The target is UPF0223 protein B1NLA3E_05775, from Bacillales.

Target sequence: MEYQYPIEIDWSTNEIVDVIKFFECVEKGYEKGIDREELMKAYRRFKEIVPGKAQEKKICAEFEETSGFSPYLTVKAGKESNGLKIIKMKKR

Starting minibinder sequence: GPFDLREAYFAHEPDLKRIYKKYVRIKIEGGEPVAVVTESDFNEALREIKEITGDEDVTRRDAGALLLIAIATSKEARVLKVEPDQ

A model of the two together, with the target as the first chain:
Amino acid sequence: MEYQYPIEIDWSTNEIVDVIKFFECVEKGYEKGIDREELMKAYRRFKEIVPGKAQEKKICAEFEETSGFSPYLTVKAGKESNGLKIIKMKKR
Amino acid sequence: GPFDLREAYFAHEPDLKRIYKKYVRIKIEGGEPVAVVTESDFNEALREIKEITGDEDVTRRDAGALLLIAIATSKEARVLKVEPDQ
């Protein structure tokens, strides 16, 4: 599967790597599943880089448009999965 | 252990920059730079990435991510597209 990651021009190399890591976690959630703690750690780092809700929504919508995977629903599943180790998303 | 994108990128950054420059082209779409690679050239880049990392299990997703990080950190583009050969 091939897709494109949304990246902002003013991000440092470390920020780019960490944002792509978050989107990889989302992808894995739709494939074989993603470790809940790994996903939530990647999301917290993503939020440090993109603290504004409007920009987060724009970037995540761009990712979903090109990939078909929802970062919003994946993170929501992680937040609501009390005690679960693995987050597994259903494909459409 | 499992593939670690951060460790792989920083361990091989110079090679990843060399590889993308060999195979990837930059074109302008809608006034924005877009990195483009043919399917055949992407497969060659993937083979080279497996060789430099010593990891035959590197996936196309991992290779695409590594290349995109190298392209974006070089400020050439913010998106990488894999196109058909024709």
């Amino acid at each position: 599967m091939e897709y494109q990651y949304p990246i902002e021009i003013d991000w440092s190399t470390n920020e780019i790597v960490d944002v792509i890591k978050f989107f990889e976690c989302v992808e894995k959630g739709y494939e074989k599943g993603i470790d809940r703690e790994e996903l939530m750690k990647a999301y917290r780092r993503f939020k440090e880089i993109v603290p504004g809700k409007a920009q987060e929504k724009k970037i995540c919508a761009e990712f979903e448009e090109t990939s078909g995977f929802s970062p919003y629903l994946t993170v929501k599943a992680g937040k609501e999965s009390n005690g679960l180790k693995i987050i597994k998303m259903k494909k459409r | 252990g499992p593939f670690d994108l951060r460790e792989a990128y920083f361990a091989h950054e110079p090679d990843l920059k060399r590889i993308y420059k060999k195979y990837v082209r930059i074109k302008i779409e809608g006034g924005e730079p877009v990195a483009v690679v043919t399917e055949s050239d992407f497969n060659e880049a993937l083979r080279e990435i497996k060789e430099i990392t010593g990891d035959e299990d590197v996936t196309r997703r991992d290779a695409g991510a590594l290349l995109l990080i190298a392209i974006a950190t070089s400020k050439e583009a913010r998106v990488l597209k894999v196109e058909p050969d024709q």

All structures and outcomes here are computed predictions, not measurements, and real binding may differ.

Round 1 tests T73N, which ranks lower than the starting design. T73, in the binder's third helix, rests against target T13. Asparagine keeps that contact and adds a hydrogen bond to T13, but binder F10 loses its contact with target V17. The new bond apparently does not make up for poorer nonpolar packing, and the starting design remains the parent sequence.

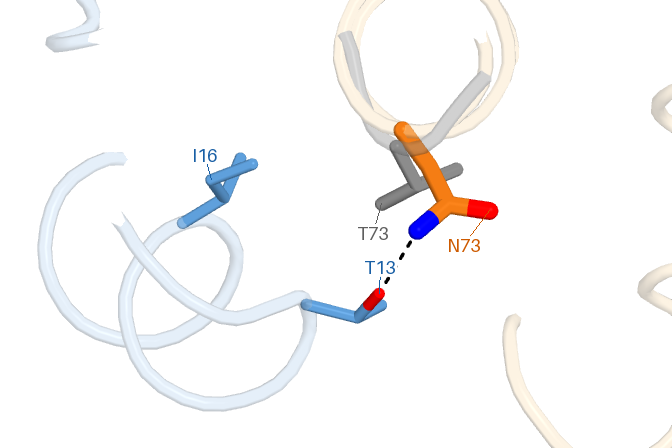
T73N beside target T13 and I16, with the old side chain in gray, the new one in orange and target residues in blue. Dashes in these pictures mark polar contacts in a single prediction; some don't hold up in repeat predictions, and the text doesn't count them.

In round 2, R6L is predicted to bind much more weakly. From the binder's first helix, R6 hydrogen-bonds to target N14, forms a salt bridge with D18 and lies against V17. Leucine retains only the V17 contact, which suggests that the arginine's charged tip does much of the work. R6 stays.

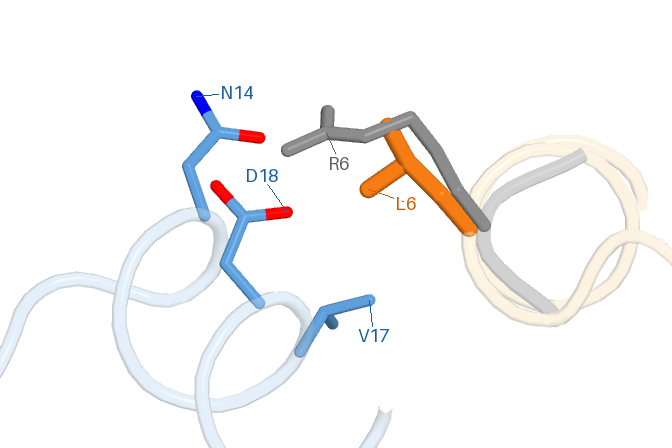
R6L with target N14, V17 and D18.

V82S, in round 3, ranks far lower. Neither side chain holds a steady contact with the target from this spot in the binder's third strand. Elsewhere, binder K75 loses its hydrogen bond to the backbone of target I9, while binder R61 gains packing against target E27. Valine suits strands well, so the cost may come indirectly through the binder's own structure. The mutation is dropped.

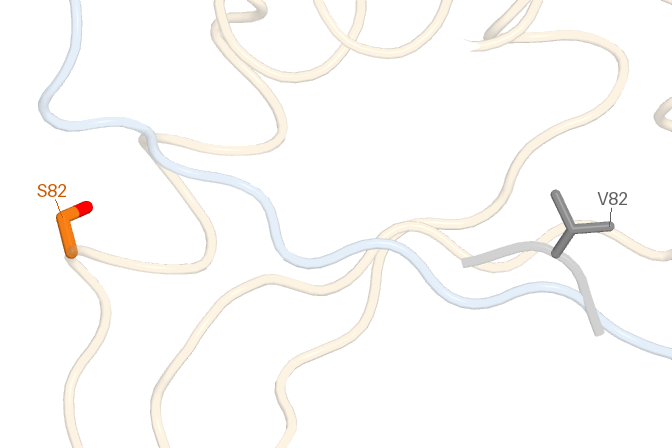
V82S, with the old binder overlaid on the new pose and no target residue near enough to draw.

Round 4 brings R61L, and predicted binding is essentially unchanged. R61, in the binder's third helix, forms salt bridges with target E27 and E31. Leucine instead nestles against target E24, E27 and K28, and among other shifts binder D62 gains a salt bridge with K28. The new contacts may offset the lost charge pairs. The parent sequence keeps R61.

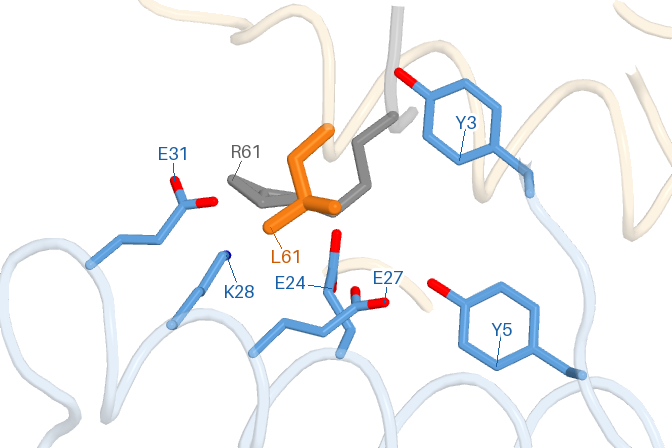
R61L among target Y3, Y5, E24, E27, K28 and E31.

With R60A in round 5, the design ranks about level with the parent sequence. This third-helix arginine has no steady partner on the target. The alanine variant hydrogen-bonds to target Y3 through its backbone, and binder Y9 reaches target V17. The long side chain seems dispensable, but removing it brings no clear benefit, so R60 remains.

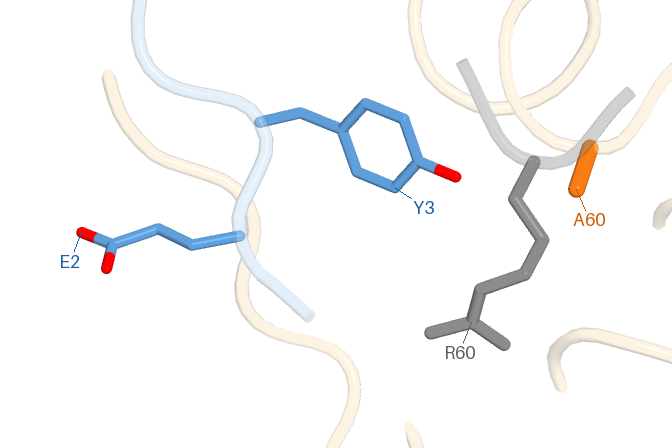
R60A near target E2 and Y3.

Round 6 introduces V79Q, which is expected to reduce affinity sharply. V79, in the binder's third strand, touches target Q4, whereas glutamine makes no lasting contact and the binder shifts position. Binder K75 and R78 lose their hydrogen bonds to the backbone of target I9 and I7, respectively, and binder E29 comes near the like-charged target E2. Valine may help hold the binder in register, and it is retained.

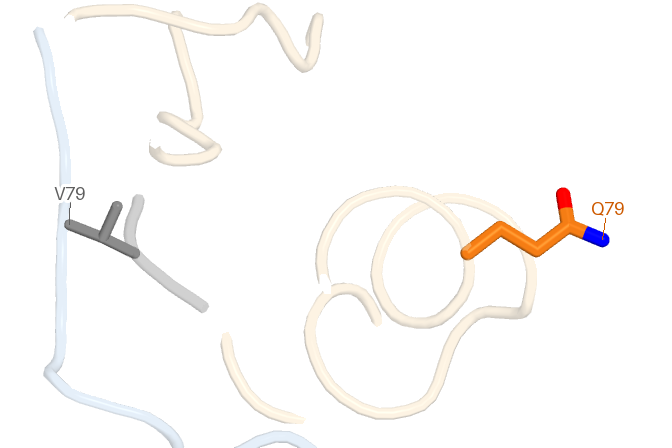
V79Q, with the old binder superimposed on the new pose and no target residue within drawing range.

In round 7, V82G makes the design less likely to bind, by the model. Glycine, like valine, has no steady target contact here, and the bond from binder K75 to the backbone of target I9 disappears again. Serine and glycine both lack valine's branched nonpolar bulk, consistent with a supporting role for V82 in its strand. The parent sequence is unchanged.

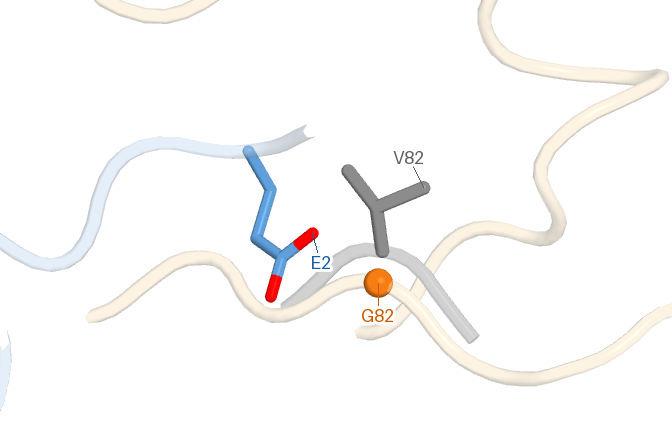
V82G with target E2.

Round 8 tests A65K, which is predicted to boost binding. A65, in the binder's third helix, only grazes target I20 and E24. Lysine extends along target Y5 and E24 and forms salt bridges with E24 and E27. Binder Y9 also meets target V17, and binder T73 gains a hydrogen bond to target T13. A long, positive side chain plausibly suits this acidic patch by supplying both packing and charge pairing. A65K joins the parent sequence.

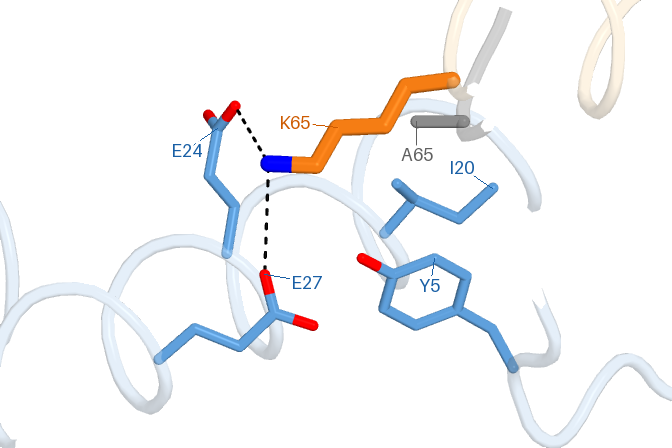
A65K with target Y5, I20, E24 and E27.

R78I, in round 9, leaves expected affinity about where it is. In the new parent sequence, binder loop residue R78 lies against target I7, hydrogen-bonds to its backbone and forms a salt bridge with target E62. Isoleucine gives up the polar links and contacts target I7 and I9. Nonpolar packing seems a roughly even trade, and R78 is kept.

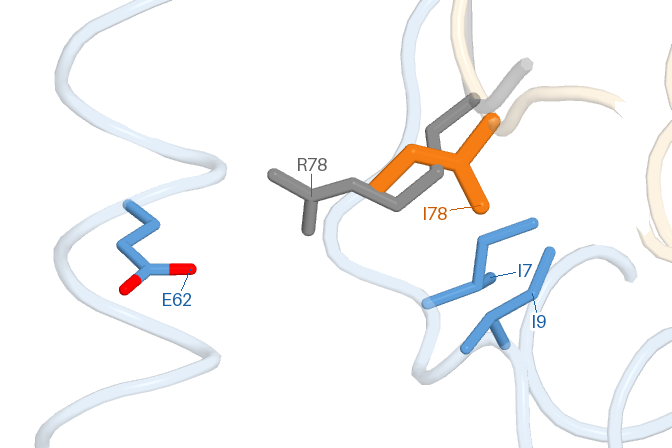
R78I alongside target I7, I9 and E62.

Round 10 tries L5Y, and the design ranks lower. L5, in the binder's first helix, makes a hydrophobic contact with target I20. Tyrosine sits against target E24 instead, while binder K65 loses its packing on E24 and binder A72 loses touch with target I16. In this setting, the ring may disturb its neighbors without replacing leucine on I20. The mutation is not carried forward.

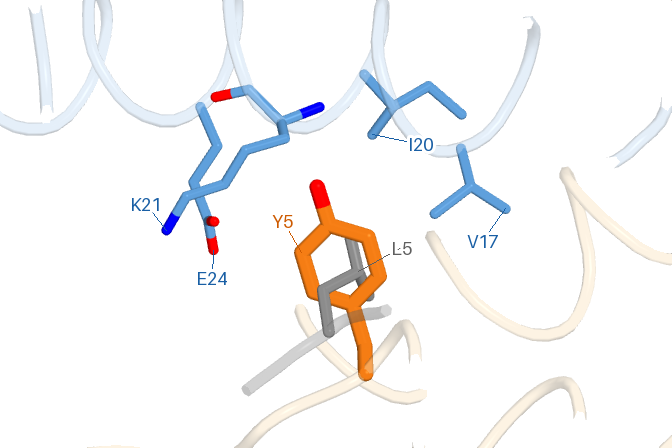
L5Y with target V17, I20, K21 and E24.

In round 11, L5R is predicted to diminish binding greatly. Arginine exchanges the contact with target I20 for a salt bridge to target E24, and binder Y9 and T73 lose, respectively, their packing and hydrogen bond with target T13. Since binder K65 already pairs with E24, another positive charge may be worth less than covering I20. L5 stays.

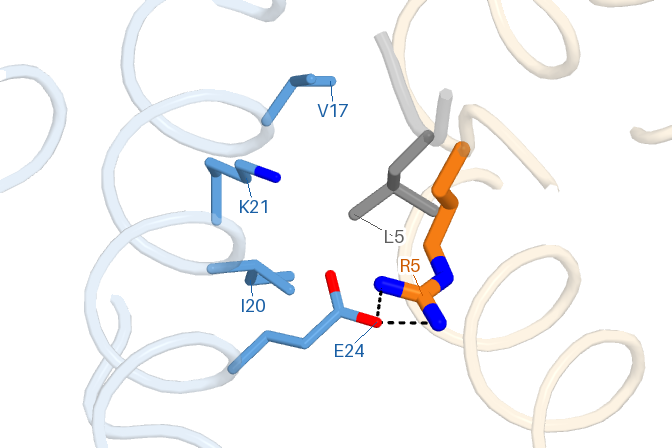
L5R beside target V17, I20, K21 and E24.

The round 12 mutation, K75S, is expected to reduce affinity. From a binder loop, K75 hydrogen-bonds to the backbone of target I9 and W11. Serine makes no steady contact, probably because it is too short to reach the backbone oxygens that can accept bonds from lysine's amino group. The nearby bond between binder T73 and target T13 also goes. The parent sequence keeps K75.

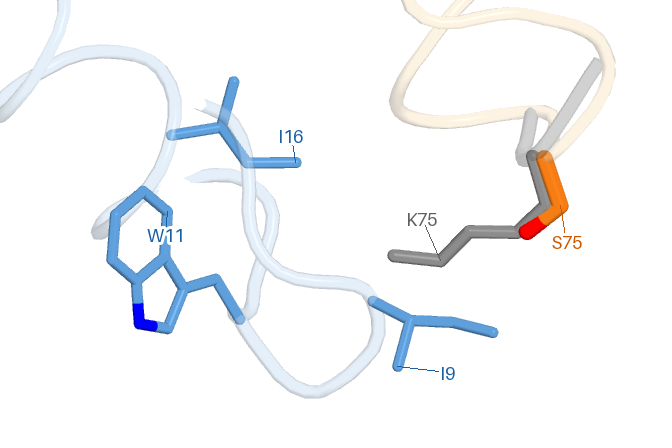
K75S with target I9, W11 and I16.

Round 13 introduces G64F, and the design is predicted to bind more tightly. With no side chain, G64 in the binder's third helix scarcely reaches target Y3. Phenylalanine settles against both Y3 and Y5 in the target's N-terminal loop. Binder R61, K65 and I69 also gain contacts with target Y3, I20 and I16, respectively. Aromatic packing is the likely benefit, and replacing glycine may steady the helix too. G64F is carried forward with A65K.

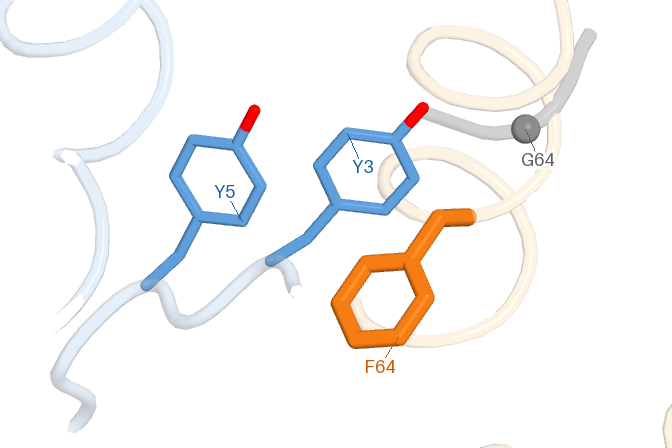
G64F with target Y3 and Y5.

A72I, in round 14, ranks far below the new parent sequence. Both side chains touch target I7 from the binder's third helix, but with isoleucine, binder L68 loses its own contact with I7. Binder T73 and K75 also lose their hydrogen bonds to target T13 and the W11 backbone, respectively. The branched side chain probably wedges apart a closely fitting region. A72 is retained.

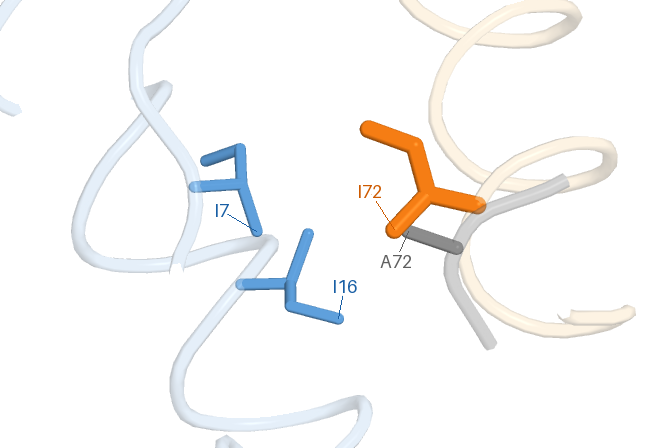
A72I next to target I7 and I16.

Round 15 tests L68F, with no appreciable change in predicted binding. L68, in the binder's third helix, lies against target Y5 and I7. Phenylalanine preserves both contacts and also reaches target I20. The site appears to accept either large hydrophobic residue, though the added contact brings no evident gain. L68 remains.

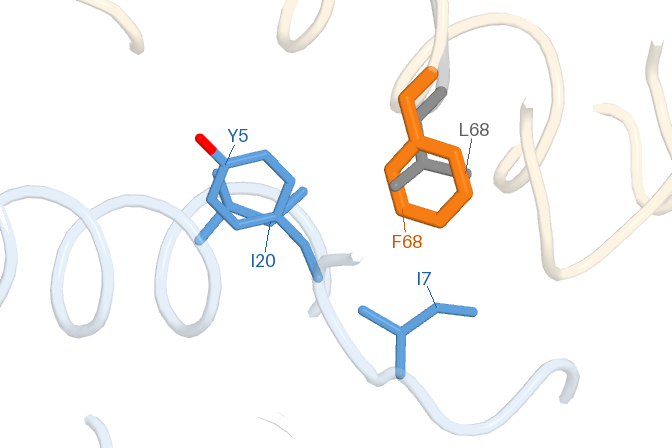
L68F among target Y5, I7 and I20.

In round 16, A72R is much less likely to bind, by the model. Arginine keeps alanine's contact with target I7, adds I9 and hydrogen-bonds to the E8 backbone. However, binder R78 loses both its packing and its hydrogen bond with target I7, and binder K75 loses its bond to target W11. As with isoleucine, extra bulk seems to displace neighboring interactions. The mutation is discarded.

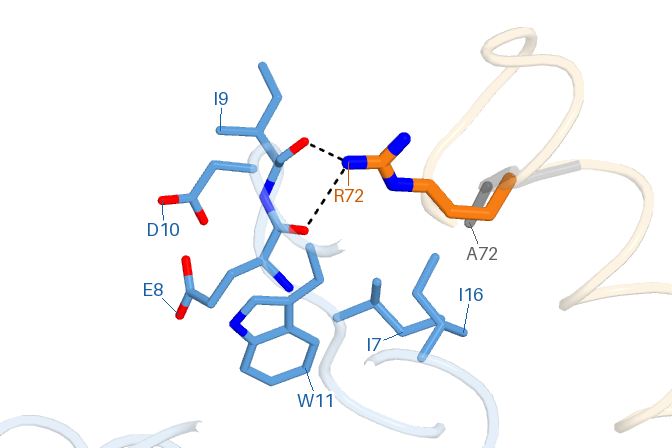
A72R with target I7, E8, I9, D10, W11 and I16.

Round 17 repeats R6L, now on the G64F+A65K parent sequence, and it ranks lower. Leucine again touches target V17 but cannot replace the polar links to N14 and D18, and binder F10 also loses its contact with V17. The penalty is smaller than in round 2, yet both results point to a preference for arginine, which stays.

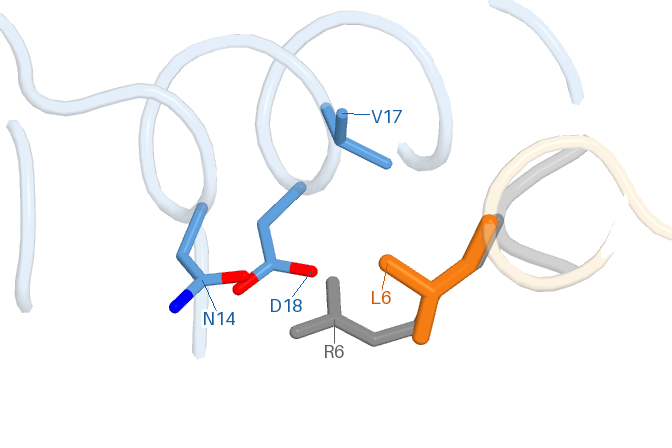
R6L beside target N14, V17 and D18.

T73L, in round 18, is predicted to bind far more weakly. In this parent sequence, binder T73 both touches and hydrogen-bonds to target T13. Leucine contacts target T13 and I16 but has no hydroxyl for the bond. Binder F10 also loses target V17, and binder K75 loses its bond to target W11. Since asparagine ranks lower even with a hydrogen bond, threonine's compact shape probably matters. T73 is kept.

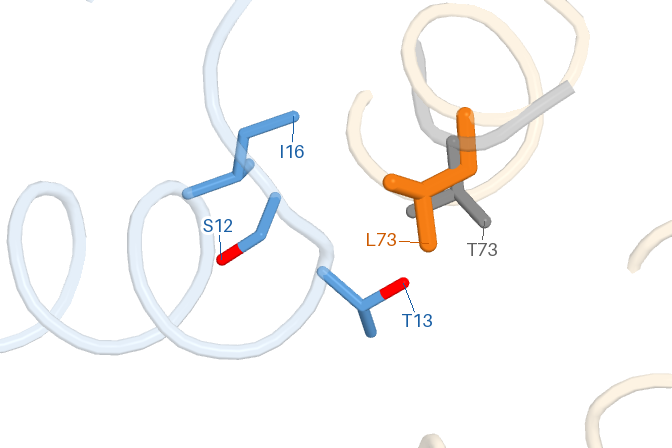
T73L with target S12, T13 and I16.

Round 19 returns to L5Y, which this time ranks about the same as the parent sequence. Unlike in round 10, tyrosine preserves leucine's contact with target I20, while also touching K21 and E24 and hydrogen-bonding to the backbone of V17 and K21. In exchange, binder R6 loses its bond to target N14, and binder K65 its salt bridge with target E27. Gains and losses seem to cancel, and L5 stays.

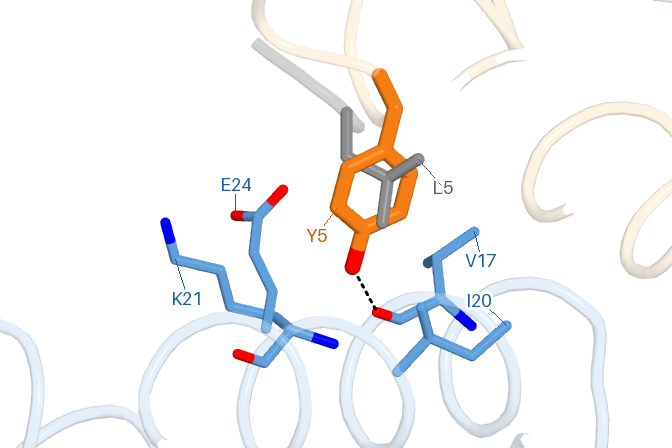
L5Y alongside target V17, I20, K21 and E24.

The best design overall is G64F+A65K, which ranks far higher than the starting design and has a confidently predicted interface.

Final sequence: GPFDLREAYFAHEPDLKRIYKKYVRIKIEGGEPVAVVTESDFNEALREIKEITGDEDVTRRDAFKLLLIAIATSKEARVLKVEPDQ

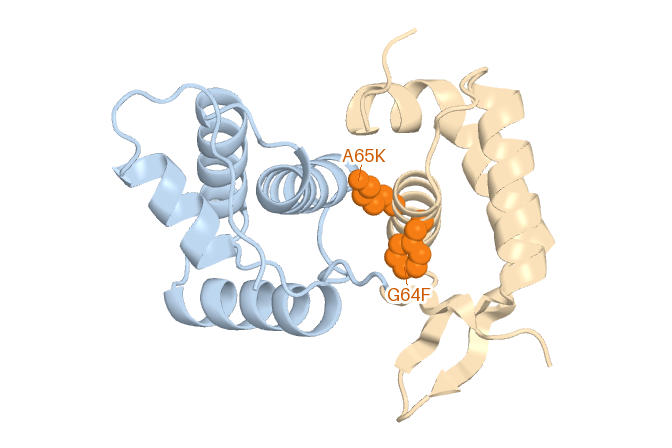
The whole final complex, with the target in pale blue, the binder in pale orange and the G64F+A65K side chains as orange spheres.

For this target, the predictions favor a binder whose third helix combines nonpolar packing with well-placed positive charge. An aromatic ring at binder position 64 meets target Y3 and Y5, and lysine at 65 pairs with target E24 and E27. Beside them, leucine or phenylalanine at 68 covers target Y5 and I7, while binder I69, never mutated here, covers target I16, V17 and I20. On the first helix, the predictions favor a side chain at 5 that stays on target I20, as leucine does, and arginine at 6 for target N14 and D18. In the binder's loop, lysine at 75 supplies the reach to bond with the backbone of target I9 and W11. Binder positions 60, 61 and 78 are more forgiving, each tolerating the nonpolar replacement tried.

The predictions argue against enlarging binder A72 or T73, stripping the charged tips from R6 or K75, and placing arginine at position 5. They also favor keeping the strand valines at 79 and 82, although these make little or no direct contact with the target. A new hydrogen bond or salt bridge is not expected to help when it comes at the cost of the packing and backbone bonds around it.